Mutations in a minibinder against a DUF4176 domain-containing protein

Target, a DUF4176 domain-containing protein: MKLYPIGTIVHLKGIAHPIMIIGFYQVYEEKVYEYVGVPYPTGIVSTNSMMAFRPPLIEALLAKGYEDENAKKLDRAMDRIVSGISAMHKKEAV

Starting binder: SKSLKERTIDSMKEVIELMEKDEKKIEQYVERLRQAKNADELFAEFLRILTEIAEESYRKAGIKVIPLNN

Predicted starting complex, target first:
């Protein structure tokens, strides 16, 4: 699944201020969250201002972040890594 | 043929290569990944490696690493 690059600014459902994407693939309570975000424009005010969210929470794109070949390589590789880890979990459960 | 773990490590190596150019270090990182016993250990080790590469680059540049704590 193709994700927006870091630096992308979005509106999320139920949050009055925009969110800027700063990272990817946070696992919390055995659930995968594809995005890590911070409030825009204040950024990282403290570690408690950071949050994880999943793509369906996005209701609007305000600005797409910088996307070069390295960003595309990372996105493709992380997709394979997360898929591989998930498949290994399934084999371990058997 | 390549196992699921080996293919996952190949993909992790691609990400490591975005941040590290020293082939000897890259092979050392890959060997650490091979030592992981399960999926959780493998992913945790991958994240540790990425963190170590970043911290070393700051150290080499003489930049003070300031932890962000709650």
């Amino acid at each position: 699944m193709k994700l927006y690059p870091i630096g992308t600014i979005v509106h999320l459902k139920g949050i009055a201020h925009p969110i800027m994407i700063i990272g990817f693939y946070q696992v919390y309570e055995e659930k995968v969250y594809e995005y890590v975000g911070v409030p825009y424009p204040t950024g990282i005010v403290s570690t408690n201002s950071m949050m994880a969210f999943r793509p369906p929470l996005i209701e609007a794109l305000l600005a797409k972040g910088y996307e070069d070949e390295n960003a595309k390589k990372l996105d493709r590789a992380m997709d394979r890594i997360v898929s591989g880890i998930s498949a290994m979990h399934k084999k371990e459960a058997v | 043929s390549k196992s699921l773990k080996e293919r996952t490590i190949d993909s992790m190596k691609e990400v490591i290569e975005l941040m590290e150019k020293d082939e000897k270090k890259i092979e050392q990182y890959v060997e650490r990944l091979r030592q992981a016993k399960n999926a959780d250990e493998l992913f945790a080790e991958f994240l540790r490696i990425l963190t170590e590469i970043a911290e070393e680059s700051y150290r080499k540049a003489g930049i003070k690493v300031i932890p962000l704590n709650n």

All structures described here were modeled, and every binding outcome is a prediction rather than a measurement.

When F43K was introduced into the parent sequence, initially the starting binder, predicted binding held about steady. In binder helix 3, F43 had rested against target I81 and I85, whereas lysine only grazed target V27 and I85. The aromatic packing therefore seemed dispensable, but the mutation offered no clear gain and was not kept.

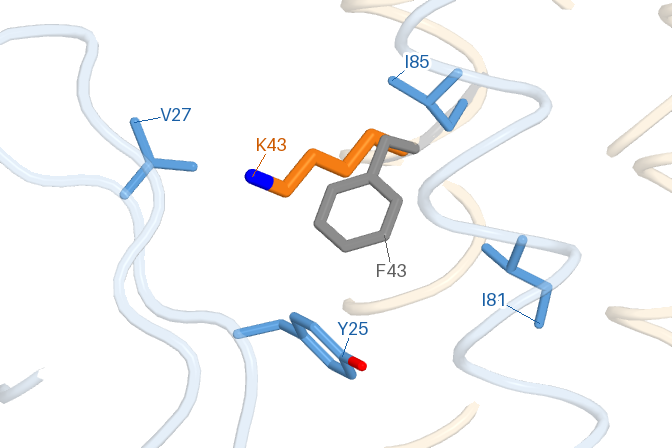
F43K is shown with the old side chain in gray, the new one in orange, and target Y25, V27, I81 and I85 in blue. Each close-up shows one of several predicted models, with close polar atoms joined by dashes; some don't hold up in repeat predictions, and the text doesn't count them.

According to the structural model, S11D in helix 1 left binding essentially unaffected. Serine had hydrogen-bonded to target R80, and aspartate formed a salt bridge with it while staying against target I81. One polar interaction apparently substituted for another, and the parent kept S11.

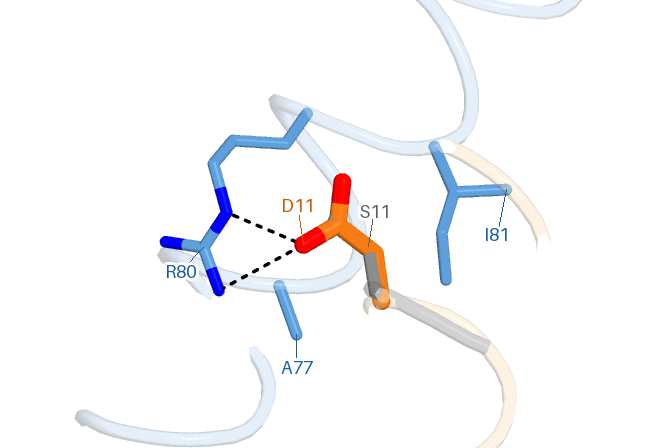
S11D is shown with target A77, R80 and I81.

In the prediction, V15A, L18F, D40N and F46V together rendered the binder far less sticky toward the target. The variant could not be placed reliably. In the parent, binder V15 and L18 had covered target L74, and binder F46 had met target M78 and I81. Shrinking two of these hydrophobic side chains while enlarging the third may have spoiled the fit, though no single mutation could be blamed.

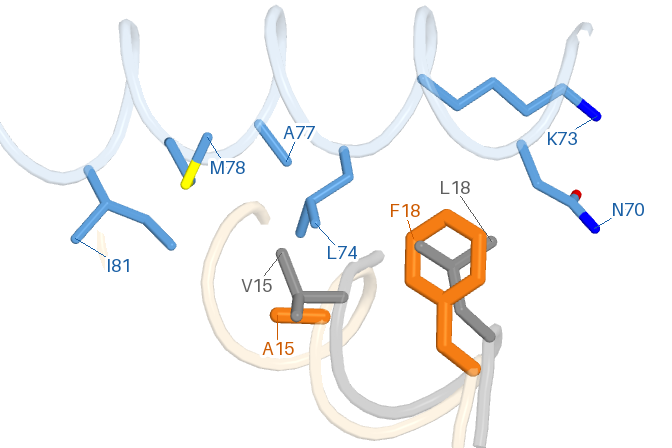
L18F and V15A are shown with target N70, K73, L74 and M78.

When L4R, K5R, D40Y and F43R were introduced into the parent sequence, predicted binding declined sharply, and no dependable binding arrangement emerged. Binder L4 had lain against target A87 and M88, and binder F43 against target I81 and I85. Bringing charged arginines to both nonpolar patches was a plausible cause, although lysine alone had been tolerated at position 43.

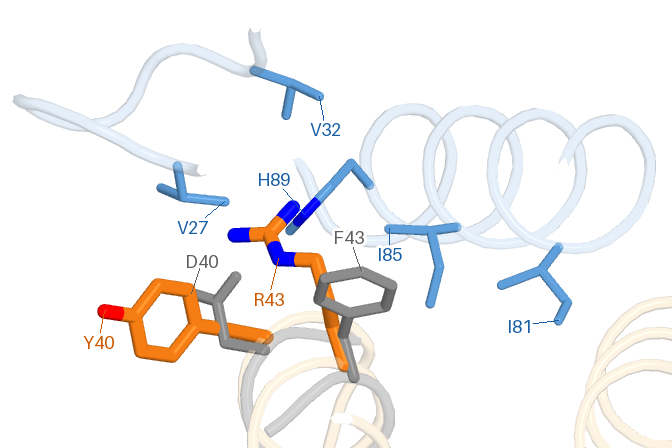
F43R and D40Y are shown with target V27, I81, I85 and H89.

According to the model, D40S in helix 3 left binding about the same. Aspartate had hydrogen-bonded to target H89, which the shorter serine hardly reached. That bond thus appeared to contribute little, and the parent stayed as it was.

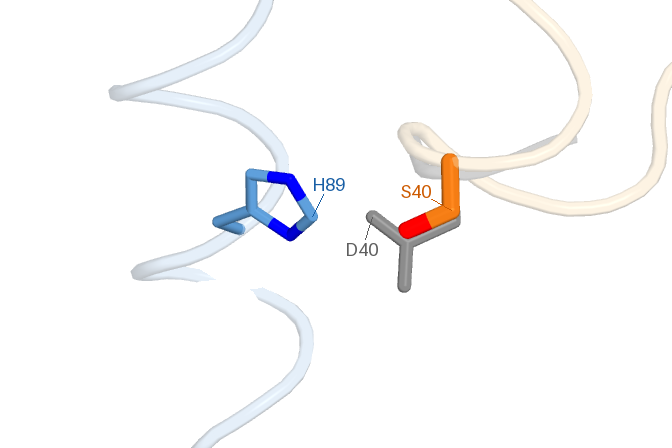
D40S is shown with target H89.

In the modeled complex, A39H in helix 3 made the binder less sticky. Alanine had nestled among target I85, M88 and H89, with a backbone hydrogen bond to target E92. Histidine kept these contacts and added hydrogen bonds to target H89 and E92, while binder D40 lost its bond to H89. Since D40S had shed that bond harmlessly, a likelier explanation was the cost of fitting a bulky polar ring into a snug site.

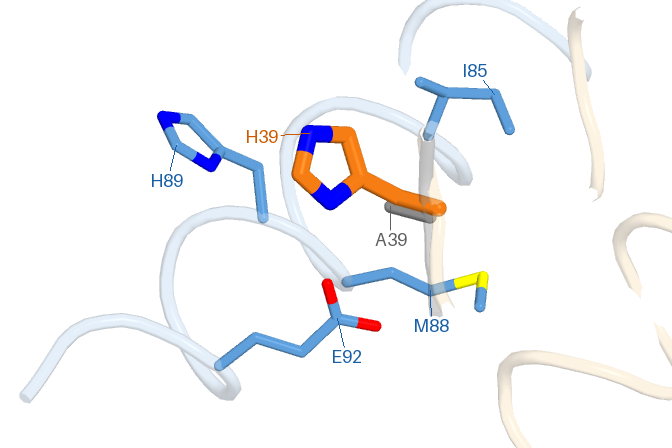
A39H is shown with target I85, M88, H89 and E92.

When D40N, F43R, F46W and L68W entered the parent sequence together, predicted binding fell steeply. Binder N40 only brushed target H89, and binder R43 traded hydrophobic packing for a hydrogen bond to the backbone of target Y25. Binder W46 still met target M78 and I81, while W68, in a binder loop, gained contact with target I44. The new contacts did not rescue the variant, perhaps because a larger ring and a nearby charge disturbed the fit around target I81.

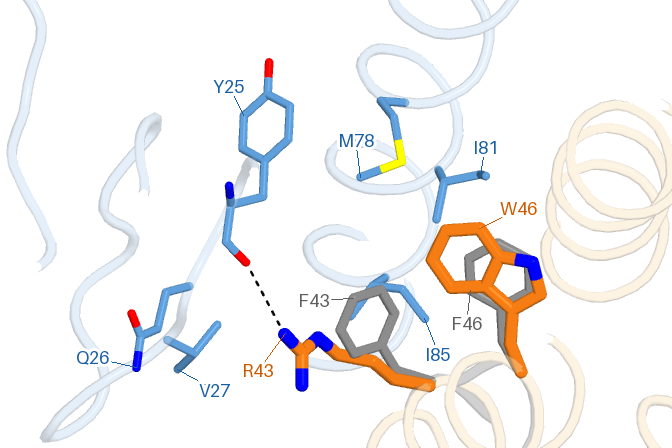
F43R and F46W are shown with target Y25, M78, I81 and I85.

The structural model indicated that D40T left binding largely unaffected. Like serine, threonine gave up the hydrogen bond to target H89 for a glancing contact, again suggesting that this position did not need a carboxylate. The parent retained D40.

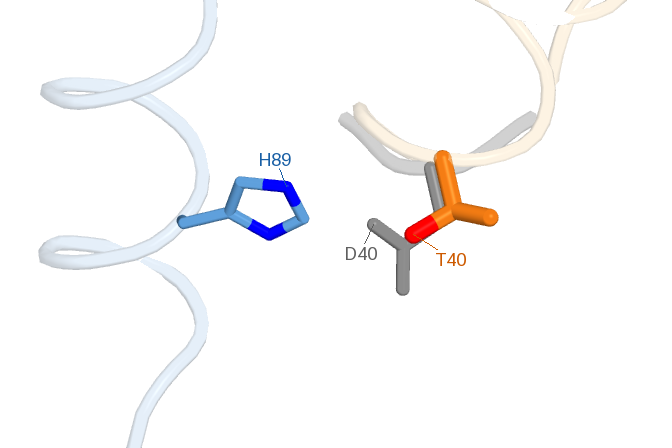
D40T is shown with target H89.

Together, E14K, D40L, F46W and N70Y were predicted to make the binder much less sticky. In helix 1, binder E14 had formed a salt bridge with target R80. Lysine put a like charge there instead, and binder S11 also lost its hydrogen bond to that arginine. Binder L40 leaned on target H89, binder W46 stayed against target M78 and I81, and the binder's terminal Y70 made no lasting contact. Charge repulsion was a reasonable suspect, but F46W, shared with an earlier poor variant, could also have contributed.

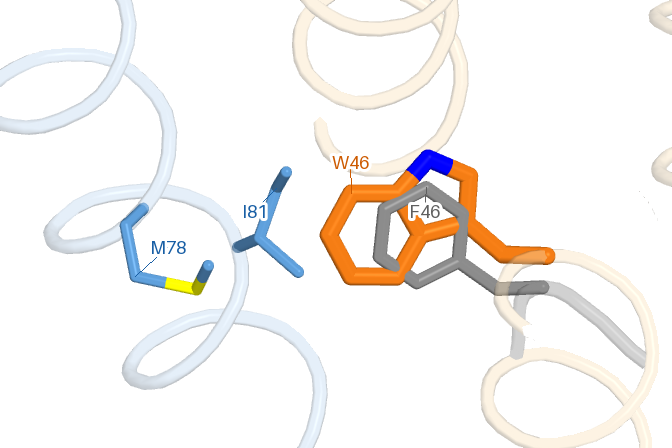
F46W is shown with target M78 and I81.

When T8Y was introduced into helix 1 of the parent sequence, predicted binding dropped heavily. Threonine had sat against target I85, and with tyrosine the binder had no trustworthy placement. The large ring probably needed more room than the closely apposed helices allowed.

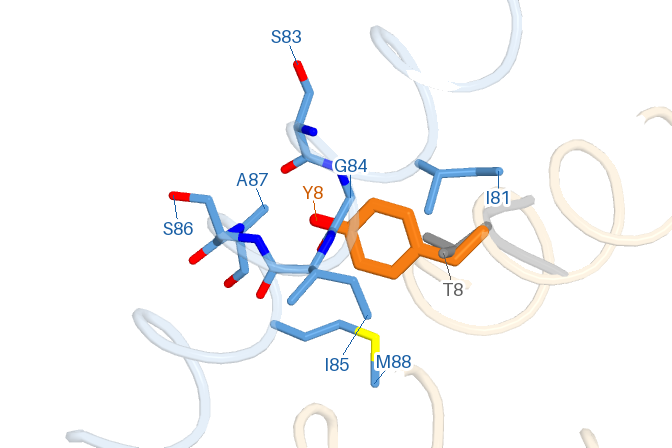
T8Y is overlaid on the parent's pose, with target I81, G84, I85 and M88.

According to the model, K5M, M12E, V15W and N70Q greatly decreased binding, leaving the geometry of the complex uncertain. Along helix 1, binder K5, M12 and V15 had contacted target M88, I81 and L74, respectively. A carboxylate beside isoleucine and a tryptophan in a valine-sized space both looked unfavorable, but their effects were not separated.

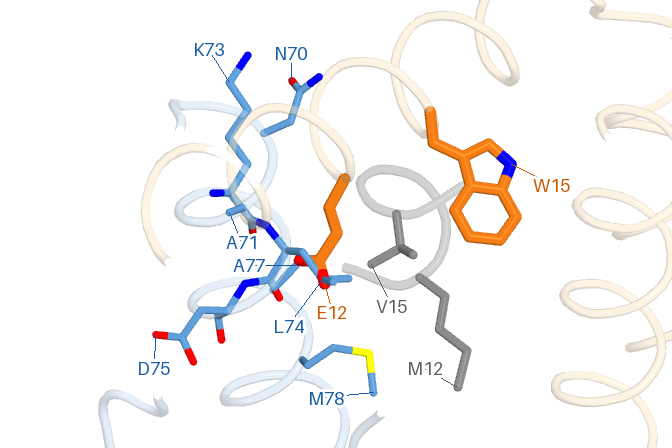
V15W and M12E are overlaid on the parent's pose, with target L74, A77 and M78.

The combination of L4H, K5Q, E14F and N69I rendered the binder far less sticky in the prediction. Its position on the target was too uncertain for new contacts to be read. It had given up the leucine facing target A87 and M88 and the acid paired with target R80, which may have loosened helix 1 at two points.

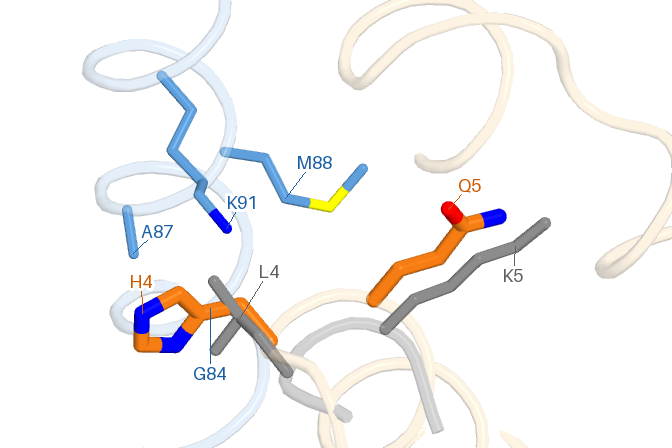
L4H and K5Q are shown with target G84, A87, M88 and K91.

When A44K was introduced into the parent sequence, predicted binding improved. Neither alanine nor lysine at this helix 3 position touched the target consistently, so the contacts did not explain the gain. This variant became the parent sequence.

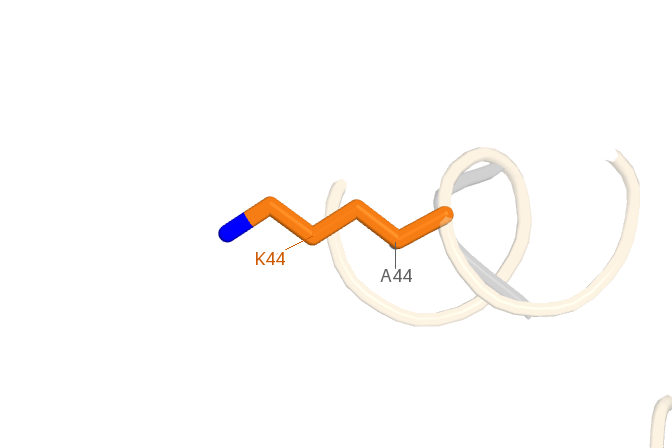
A44K is shown, with no target residue near enough to draw.

According to the structural model, K24E left binding about level with the new parent. This helix 2 position made no sustained target contact with either side chain, which was consistent with its tolerating a charge reversal. The mutation was not carried forward.

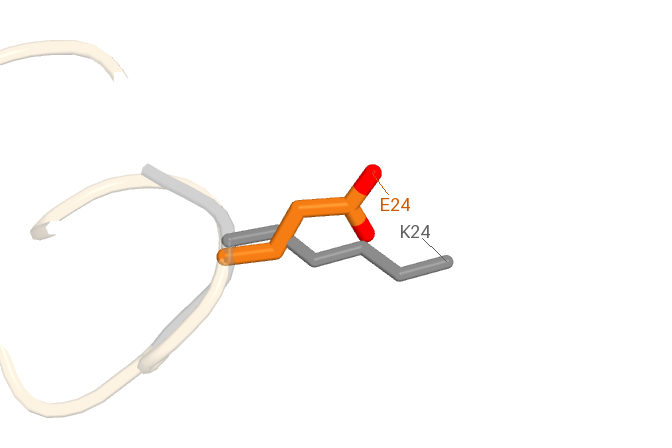
K24E is shown, with no target residue near enough to draw.

In the prediction, T8Y, E14R, L18S and N38I made the binder much less sticky, and no reliable complex formed. T8Y had been very damaging alone and may have sufficed here. In addition, E14R turned the partner of target R80 positive, and L18S removed a leucine that had lain against target N70, K73 and L74.

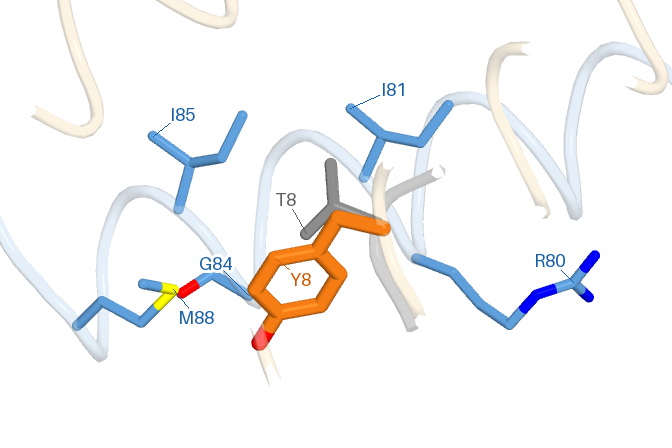
T8Y is shown with target R80, I81, G84, I85 and M88.

When N38T, L47P, I63S and K64G were introduced into the parent sequence, predicted binding improved. At binder loop position 38, threonine skimmed target M88 and E92 as asparagine had, and the other mutated positions had no persistent target contact before or after. Binder F43, however, gained packing against target V27. Proline tends to bend or break helices, so L47P might have adjusted helix 3, but no mutation could be credited individually. All four joined A44K in the parent sequence.

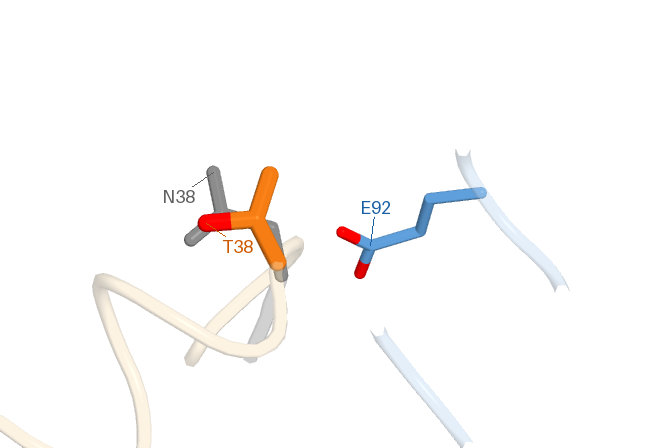
N38T is shown with target E92.

According to the model, S11A left binding roughly unchanged. Alanine lost the hydrogen bond to target R80 but lay against both R80 and I81, while binder T8 gained contact with target G84. Close packing by a small residue apparently served as well as the hydroxyl. The parent kept serine.

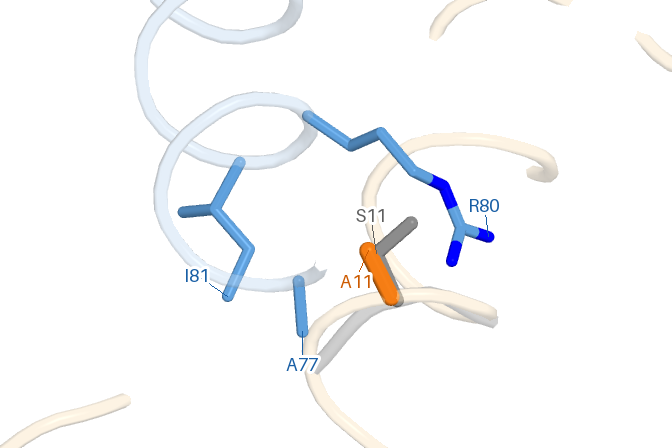
S11A is shown with target A77, R80 and I81.

In the modeled complex, L4I, E14N, L18Y and D40Y rendered the binder far less sticky. Binder I4 kept its hold on target A87 and M88 and added G84, but binder N14 could not form the salt bridge to target R80. Binder Y18 met target N70 while losing L74, and binder Y40 made no stable contact. Because other mutations at position 40 had been tolerated, the lost salt bridge and leucine packing seemed the likelier causes.

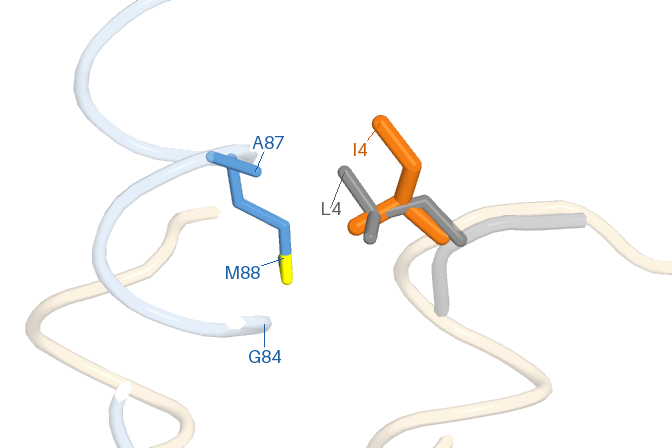
L4I is shown with target G84, A87 and M88.

When T8F was introduced into the parent sequence, predicted binding declined severely. The ring reached target I81 and G84 as well as I85, and binder L18 picked up target K73. However, binder L4, K5 and M12 lost their contacts with target A87, M88 and I81, respectively. Taken with T8Y, this suggested that aromatic bulk here levered helix 1 out of position, with or without a hydroxyl.

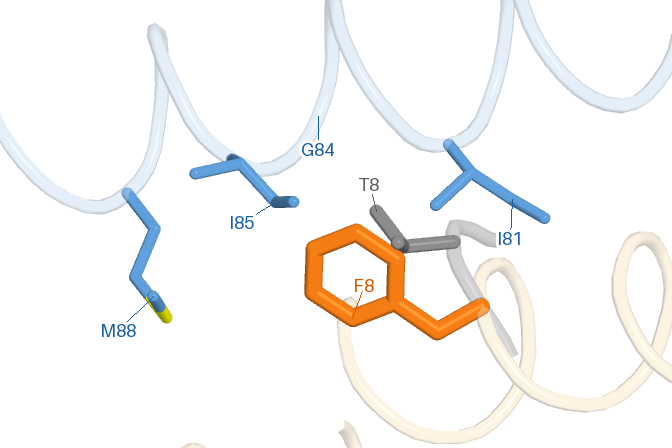
T8F is shown with target I81, G84, I85 and M88.

The best design carried N38T, A44K, L47P, I63S and K64G, and was predicted to bind far better than the starting binder, with a confidently modeled interface. Its sequence was: SKSLKERTIDSMKEVIELMEKDEKKIEQYVERLRQAKTADELFKEFPRILTEIAEESYRKAGSGVIPLNN

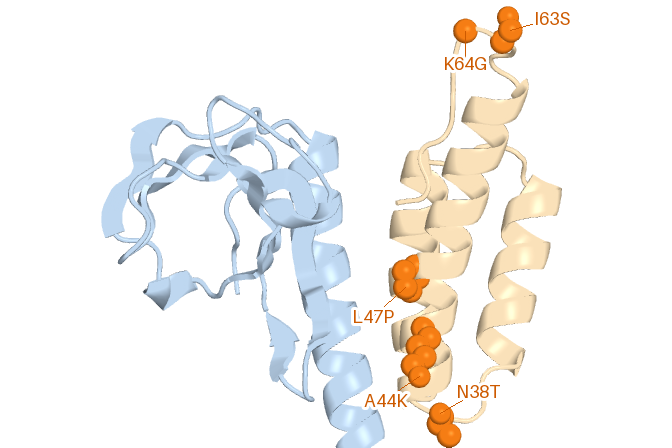
The whole final complex is shown with the target in pale blue, the binder in pale orange, and side chains that differ from the start as orange spheres.

Overall, the predictions favored a closely fitted hydrophobic face against target L74, M78, I81, I85 and M88. Binder helix 1 supplied L4, T8, M12, V15 and L18, with K5 alongside, and helix 3 supplied A39, L42, F43 and F46. Small side chains were preferred at binder positions 8 and 39. An acid at position 14, opposite target R80, and the original nonpolar residues at 4, 12, 15, 18 and 46 also appeared favored, although that evidence came only from combined mutations, and L42 was never varied. Position 11 accepted alanine or aspartate, position 40 serine or threonine, and position 43 lysine.

The predictions disfavored aromatic rings at binder position 8 and histidine at 39 and, less certainly, positive charge at 14 and large size changes at 15 or 46. Extra contacts at a mutated residue were a poor guide to the outcome. The predicted gains came from keeping the main contact residues intact and mutating positions that touched the target little or not at all.